The starting design is an antibody Fv modelled against MraZ, a transcriptional regulator from Sedimentisphaera.

Target sequence: MAFLSGEYDHKIDPESNRVSLKVELKKMLSDTGFTGTYYLTLGERGVLCLYPEKVYEHFVFKGAPKTEGGEVKDDQIVAYERMNFGFATRCEFDKQGRLLIPQRIRRRAVLGTDIVIVGVNDHLEIWDPDRWEAYAEQMLPVHNQQHGGARKAAFEEALSRNL

Starting design: VH: EVQLVESGGGLVQPGGSLKLSCAASGFTSTKYLAHWVRQASGKGLEWVGRISFIPPDYATAYAASMRGRLTISRDDSKNTAFLQMNSLKSDDTAMYYCVILARSIDEQWGQGTLVTVSS VL: DIVMTQSPLSLSVTPGEPASISCRSSQSVQFAEGLTFLEWYLQKPGQSPQPLIYLASKRYSGVPDRFSGSGSGTDFTLKIIRVEAEDAGTYYCMQDLHKPYTFGQGTRLEIK

Computed backbone of the complex, before any changes:
């Protein structure tokens, strides 16, 4: 069962462009069967997404925006195609369980060395921490200083609106 | 109109080889996923393998019973997928279907090409 | 390999009456919420299989709304509300989450 959830603070090694996954994230991925081949692509608003192969194939082929006749000039359709074909990179974890984030896509996602990896039901998202916090605050009308809980609640609500 | 035309089937002796083709027309995108599925006479359906659409590696996967005897490939300039079959056995006798997944169209099945392995 | 088990293997239905076909997988074919990789196909005599349902419950284009799919986890059902003569053939379920992708053994639907 691959219901990915939670948020996990990580660091990118700036020399190797790799992320060593924390134990709790590794366990969640193993328990949900989020293993094997992945695709790393740039999602909406430039958020870096990590899709399992089957999920990526589903969205590329069956989830694509449909055109009605010769009305193909929609910028959203063009951006969708660039994300699915221009930015997608096939990736796997290395022997030490590290994820490579190629420098080109890291720059396009505007990611520093501090990142937040967020489980989003059927994929992972990799955010700049400040952008993630700003997004989470937009999605919650009540500011609550509870550790971890408010961030998870905001994330879960944002998921329901953006998926 | 999207059309899939399989070809290359026929009669072959055990131990022989055949190369099946699946030519796609009615769309020009090289962004498609191709599967091969077979059906022995009077029997059910069996997935044989697939090839992805992402160059240069075009990742493939095969059913365990077919591993080592099959190669799936593609030629994007002809919009055609291939199934190379080697060391054929009598229980490989079946109708072989090409199945295409592509952007903006529903899953498409060809009409099949018959492979008969018999001495 | 995931075993897909259909029941019944054969049924005979009077035109206008409902039909129901079950499919069970040996392990879950649900990847995530909204992503249950279970397909239904109809193979009419002398034809190639035609897709009916994807993601357990979504109809492909051109499939009549008398066909409906349901279920989750490991247990799935294809229903035909009012069977018509053109519905005769063999129905297959298939999982396409885990490689190798596997089909059920088929259910032959005959019209009385």
């Amino acid at each position: 069962m691959a219901f990915l959830s939670g948020e996990y603070d990580h660091k990118i090694d700036p020399e190797s462009n790799r992320v060593s996954l924390k134990v709790e994230l590794k366990k969640m991925l193993s328990d949900t069967g989020f293993t094997g081949t992945y695709y790393l692509t740039l999602g909406e608003r430039g958020v870096l997404c990590l899709y399992p192969e089957k999920v990526y194939e589903h969205f590329v082929f069956k989830g694509a925006p449909k055109t009605e006749g010769g009305e193909v000039k929609d910028d959203q359709i063009v951006a969708y195609e660039r994300m699915n074909f221009g930015f997608a990179t096939r990736c796997e974890f290395d022997k030490q369980g590290r994820l490579l984030i190629p420098q080109r896509i890291r720059r396009r996602a505007v990611l520093g060395t501090d990142i937040v990896i967020v489980g989003v039901n059927d994929h992972l998202e990799i955010w700049d921490p400040d952008r993630w916090e700003a997004y989470a605050e937009q999605m919650l009308p009540v500011h609550n200083q509870q550790h971890g809980g408010a961030r998870k609640a905001a994330f879960e609500e944002a998921l329901s609106r953006n998926l | 109109e999207v059309q899939l035309v399989e070809s290359g089937g026929g009669l072959v002796q055990p131990g022989g080889s055949l190369k099946l083709s699946c030519a796609a027309s009615g769309f020009t995108s090289t962004k498609y996923l191709a599967h091969w599925v077979r059906q022995a006479s009077g029997k059910g359906l069996e997935w044989v393998g697939r090839i992805s659409f992402i160059p240069p590696d075009y990742a493939t996967a095969y059913a365990a019973s077919m591993r080592g005897r099959l190669t799936i490939s593609r030629d994007d300039s002809k919009n055609t997928a291939f199934l190379q079959m080697n060391s054929l056995k009598s229980d490989d006798t079946a109708m072989y279907y090409c199945v295409i997944l592509a952007r903006s169209i529903d899953e498409q099945w060809g009409q099949g090409t018959l492979v008969t392995v018999s001495s | 390999d995931i075993v897909m088990t259909q029941s019944p293997l054969s049924l005979s239905v009077t035109p206008g009456e409902p039909a129901s076909i079950s499919c069970r997988s040996s392990q879950s074919v649900q990847f995530a919420e909204g992503l249950t990789f279970l397909e239904w196909y109809l193979q009419k005599p002398g034809q190639s299989p035609q897709p009916l349902i994807y993601l357990a419950s979504k109809r492909y284009s051109g499939v009549p709304d008398r066909f409906s799919g349901s279920g989750s986890g490991t247990d799935f059902t294809l229903k035909i509300i009012r069977v018509e003569a053109e519905d005769a053939g063999t129905y297959y379920c298939m999982q396409d989450l885990h490689k190798p992708y596997t089909f059920g053994q088929g259910t032959r639907l005959e019209i009385k």

Every structure and outcome here reflects how a prediction sees the interface, and none is a laboratory measurement. Binder residues are marked HC (heavy chain) or LC (light chain), and numbering is sequential along each chain.

The Fv sits across a target helix bearing E53, K54, E57, H58, F61 and K62. Four salt bridges run along it: LC K99 to target E53, LC D96 to target K54, HC R50 to target E57, and LC E39 to target K62. HC L33 and HC F53 cover target F61, while LC F37 and LC L55 lie against target H58. CDR-L1 also reaches the target's N-terminus and its loop at N121 and D122. This design is the first reference, and a variant replaces the reference only by outperforming it.

## Variant 1: HC L33->I

HC L33->I, in CDR-H1, is predicted to be neutral. Isoleucine rests against target E57 and F61 just as leucine does, so the site appears to accept either branching pattern in a hydrophobic side chain of this size. The reference keeps leucine.

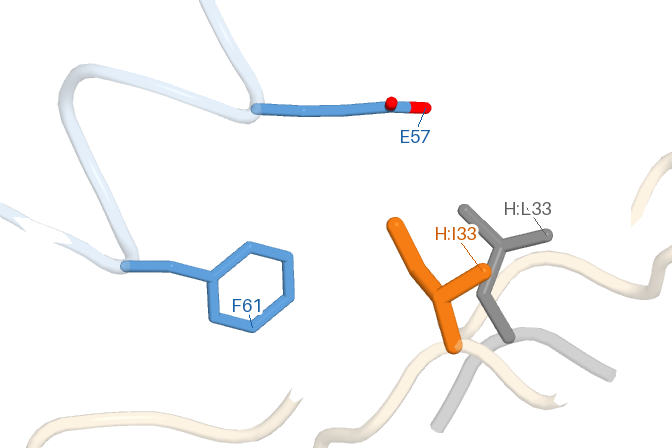
HC L33->I beside target E57 and F61, with the old side chain in gray, the new one in orange and target residues in blue. These views use one predicted model apiece and draw its polar contacts as dashes; the text counts only contacts that most of the models share.

## Variant 2: HC A102->G

With HC A102->G, in CDR-H3, the design comes out far behind in the prediction. Alanine only grazes target F61, and the glycine variant cannot be placed reliably, so contacts do not explain the drop. Glycine allows more backbone freedom and may loosen the loop. The mutation is discarded.

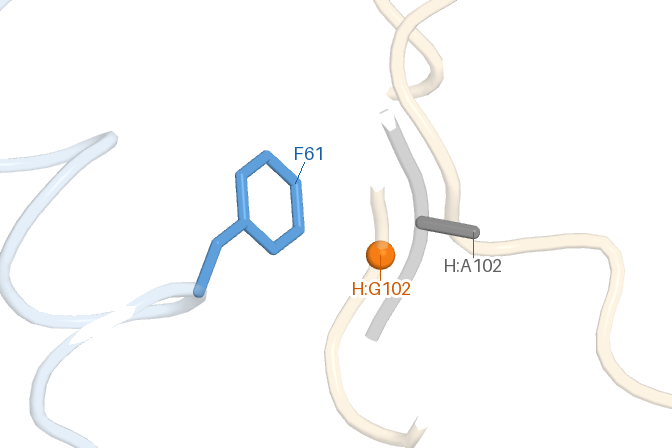
HC A102->G near target F61.

## Variant 3: HC F53->A

Trimming CDR-H2 with HC F53->A leaves the prediction essentially unchanged. The phenyl ring lies against target F61 and F85, whereas alanine makes no consistent contact. Meanwhile HC I54 picks up target Y56 and F61, and HC D106 forms a salt bridge with target K66, which may offset the missing ring. The reference stays as it is.

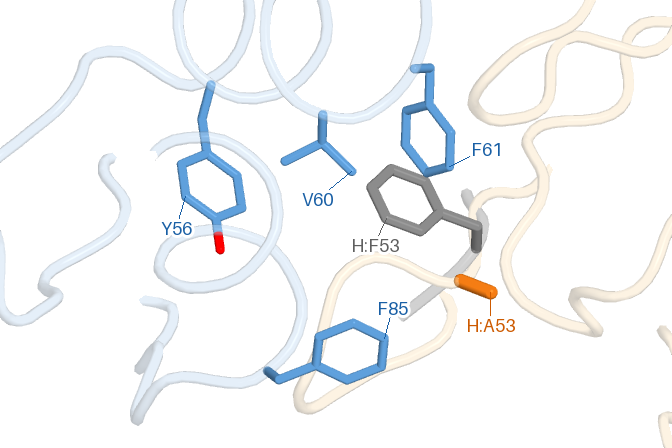
HC F53->A with target Y56, V60, F61 and F85.

## Variant 4: LC F37->L

LC F37->L, in CDR-L1, is predicted to be strongly deleterious. Phenylalanine packs against target K54 and H58 in the central helix, and with leucine the model finds no trustworthy arrangement. A flat aromatic face suits both a lysine's hydrocarbon stem and a histidine ring, and the smaller, branched leucine probably cannot supply that surface. Phenylalanine stays.

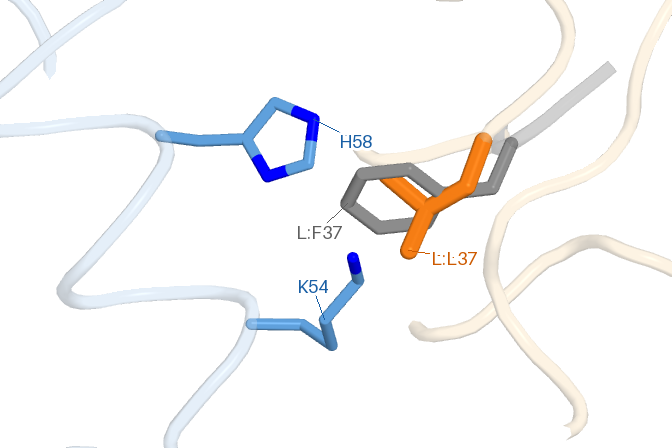
LC F37->L next to target K54 and H58.

## Variant 5: LC Y60->H

The predicted effect of LC Y60->H, in CDR-L2, is negligible. Tyrosine hydrogen-bonds to target K62, which the shorter histidine hardly reaches. That bond seems dispensable here, perhaps because the lysine also has LC E39 as a partner. The mutation is not carried forward.

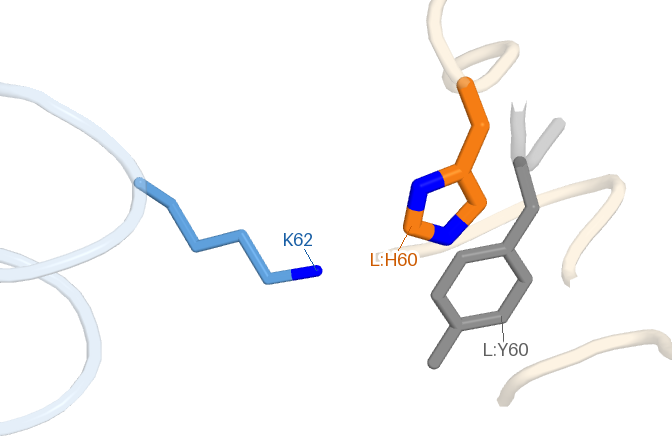
LC Y60->H beside target K62.

## Variant 6: HC A102->L

The variant with HC A102->L is predicted to bind more tightly. Like alanine, leucine only brushes target F61, but the neighbouring HC R103 now packs against target F85. Taken with the glycine result, this suggests that the position acts through the shape of CDR-H3, with a larger side chain helping to settle the loop. This variant becomes the reference.

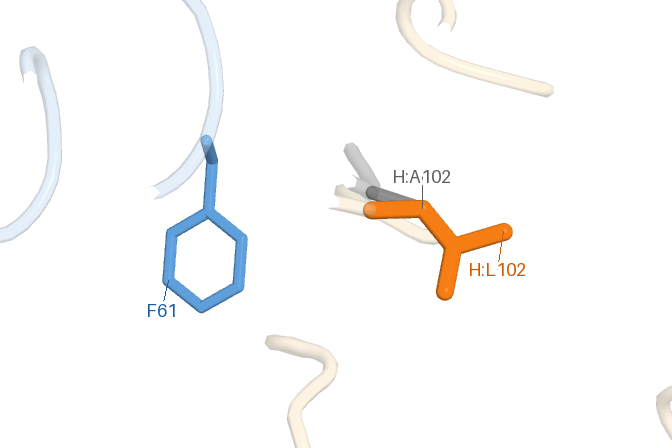
HC A102->L near target F61.

## Variant 7: LC Y60->E

LC Y60->E comes out level with the new reference in the prediction. A salt bridge to target K62 replaces the hydrogen bond. Charge pairing need not bring a net gain, since the cost of drawing a carboxylate away from water can cancel the attraction. Tyrosine is retained.

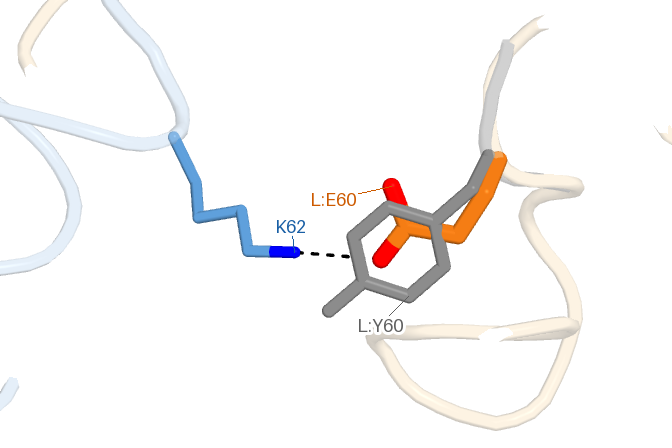
LC Y60->E beside target K62, with the old binder laid onto the new pose.

## Variant 8: LC Q30->I

By the score, LC Q30->I in CDR-L1 is neither superior nor inferior. Both side chains lean on target M1, and elsewhere HC R103 loses its contact with target F85. A chain terminus is often mobile and may offer little reward for extra hydrophobicity. Glutamine remains in the reference.

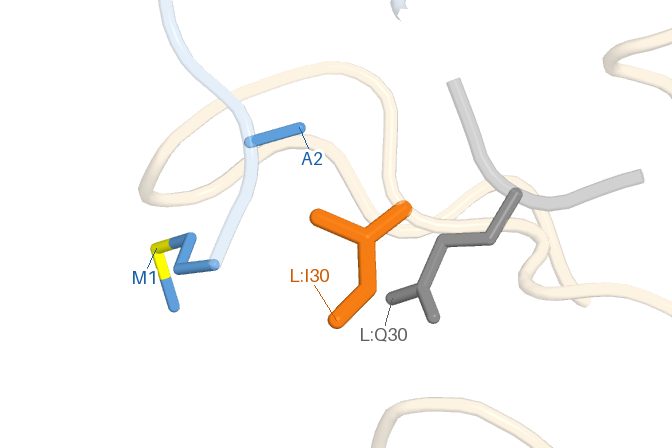
LC Q30->I with target M1 and A2.

## Variant 9: LC E33->T

For LC E33->T, also in CDR-L1, the predicted effect is positive. In the current reference, glutamate rests on target M1. Threonine instead makes a backbone hydrogen bond to target N121, a contact that glutamate has in the starting design. LC F31 gains packing against target A2 and HC R103 hydrogen-bonds to the backbone of target V60, although HC K31 leaves target F85.

A short, uncharged polar residue plausibly fits better beside a target loop that carries the acidic D122. The mutation joins HC A102->L in the reference.

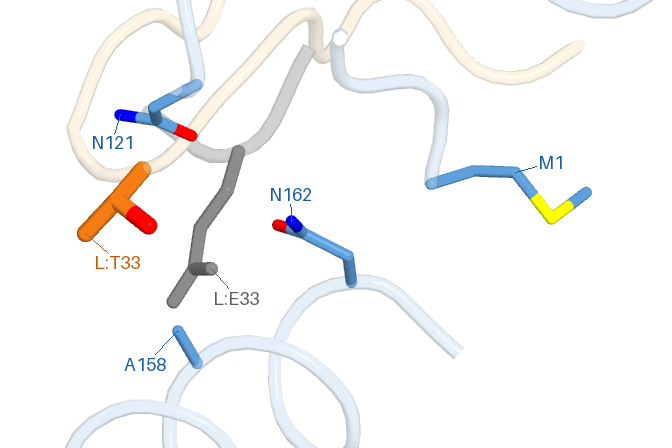
LC E33->T with target M1, N121, A158 and N162.

## Variant 10: HC R103->I

HC R103->I, in CDR-H3, is predicted to be neutral. Arginine forms a salt bridge with target E81, hydrogen-bonds to the backbone of target V60 and touches target A64. Isoleucine instead nestles among target V60, F61, Y80, E81 and F85. HC K31 and HC F53 also regain target F85, and HC S104 bonds to the backbone of target P65.

This patch has both charged and aromatic residues, so hydrophobic packing can apparently stand in for polar bonds. The longer list of contacts brings no advantage, and arginine stays.

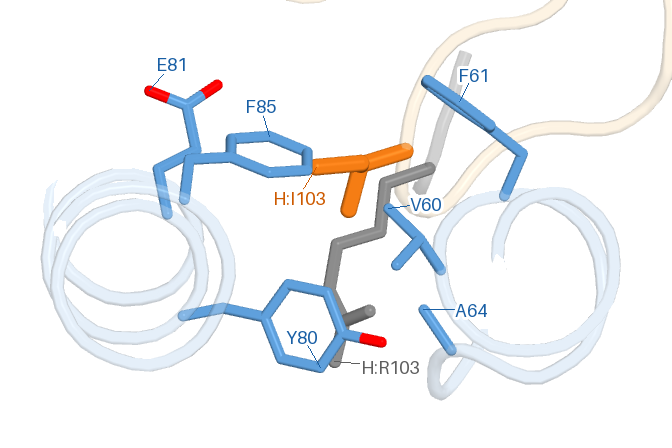
HC R103->I among target V60, F61, A64, Y80, E81 and F85, with the old binder laid onto the new pose.

## Variant 11: HC L101->V

With HC L101->V, in CDR-H3, the Fv is predicted to bind more weakly. Both residues contact target F61, but the salt bridge between HC E107 and target K62 disappears. The shorter, beta-branched valine may shift the loop enough to separate that pair, even as its own contact survives. The reference keeps leucine.

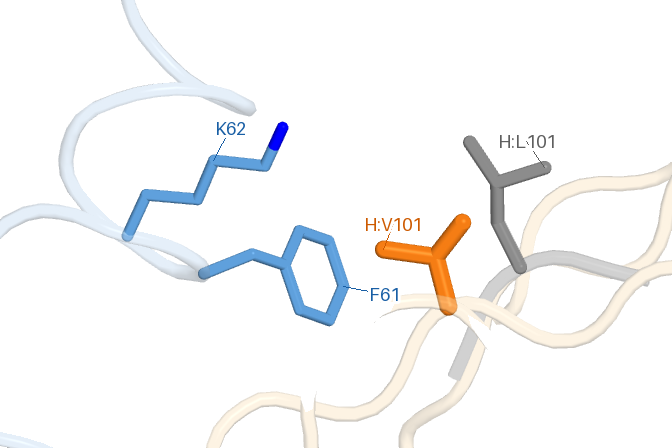
HC L101->V next to target F61 and K62.

## Variant 12: LC L97->I

LC L97->I, in CDR-L3, comes out ahead in the prediction. Either isomer sits against target F34, but with isoleucine the adjacent LC H98 also meets target G33. Since size and hydrophobicity hardly change, the likely cause is shape: branching nearer the backbone may bring CDR-L3 closer to this target loop. The mutation is added to the reference.

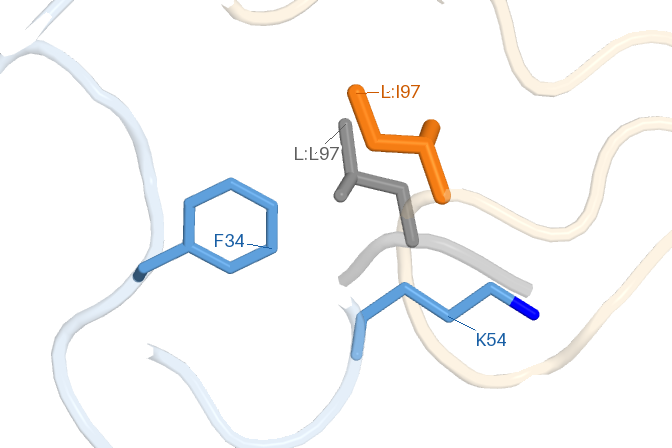
LC L97->I with target F34 and K54.

## Variant 13: LC Y60->E

Made in a reference that now includes LC E33->T and LC L97->I, LC Y60->E is inferior by the score. As in variant 7, it trades a hydrogen bond to target K62 for a salt bridge, so these contacts do not explain why the outcomes differ. A mutation's effect may depend on the rest of the design, and in neither setting does this charge help. Tyrosine stays.

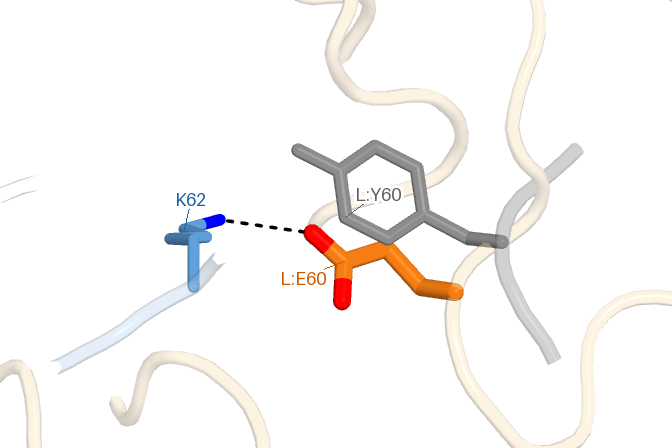
LC Y60->E beside target K62.

## Variant 14: HC Y32->V

HC Y32->V, in CDR-H1, makes no appreciable difference to the prediction. Neither residue does more than skim target F61. HC D57 gains a salt bridge with target R90 and HC R103 packs against target A64 and Y80, while HC L33 loses target E57. These shifts appear to balance, and the mutation is not kept.

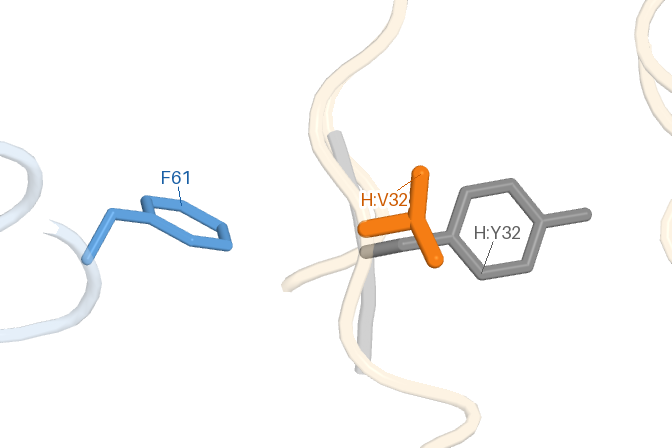
HC Y32->V near target F61.

## Variant 15: HC F53->M

HC F53->M ties with the reference in the prediction. The ring's contact with target F61 is lost, and methionine finds no stable partner. Elsewhere HC K31 meets target F85 and HC D57 pairs with target R90. As with alanine at this position, nearby contacts seem able to compensate for the ring. The reference is unchanged.

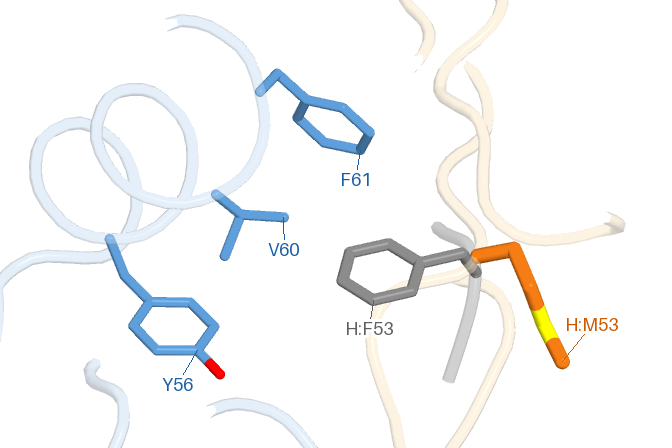
HC F53->M with target Y56, V60 and F61.

## The resulting design

The best design carries HC A102->L, LC E33->T and LC L97->I. It comes out far ahead of the starting design in the prediction, and its interface is modelled with moderate confidence.

Final sequence: VH: EVQLVESGGGLVQPGGSLKLSCAASGFTSTKYLAHWVRQASGKGLEWVGRISFIPPDYATAYAASMRGRLTISRDDSKNTAFLQMNSLKSDDTAMYYCVILLRSIDEQWGQGTLVTVSS VL: DIVMTQSPLSLSVTPGEPASISCRSSQSVQFATGLTFLEWYLQKPGQSPQPLIYLASKRYSGVPDRFSGSGSGTDFTLKIIRVEAEDAGTYYCMQDIHKPYTFGQGTRLEIK

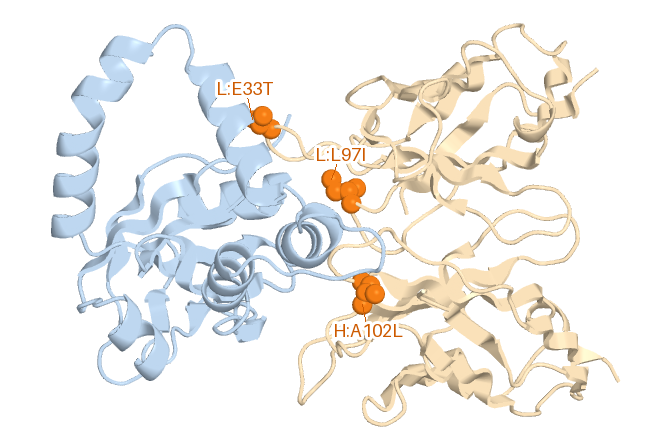
The whole final complex, with the target in pale blue, the binder in pale orange and the side chains that differ from the start as orange spheres.

## What this target wants from a binder

The predictions favor a binder that covers the target helix from E53 to K62 with hydrophobic side chains and complementary charges. The clearest preferences are for aromatic LC F37 against target K54 and H58, and for leucine over valine at HC 101, against target F61. In the final model, HC R50 pairs with target E53 and E57, LC K99 with target E53, LC D96 with target K54, and both LC E39 and HC E107 with target K62. No variant tests these charged positions directly, nor the extensively packed LC F31.

Around that core, the predictions favor leucine at HC 102, a small polar threonine at LC 33 beside target N121, and isoleucine at LC 97 against target F34. Each seems to work partly by positioning its neighbours. HC 32, HC 33, HC 53, HC 103 and LC 30 tolerate the substitutions tried, without gaining from them.

The changes to avoid, by these predictions, are above all glycine at HC 102 and leucine in place of the ring at LC 37. Valine at HC 101 is also disfavored, and glutamate at LC 60 is at best neutral despite its salt bridge.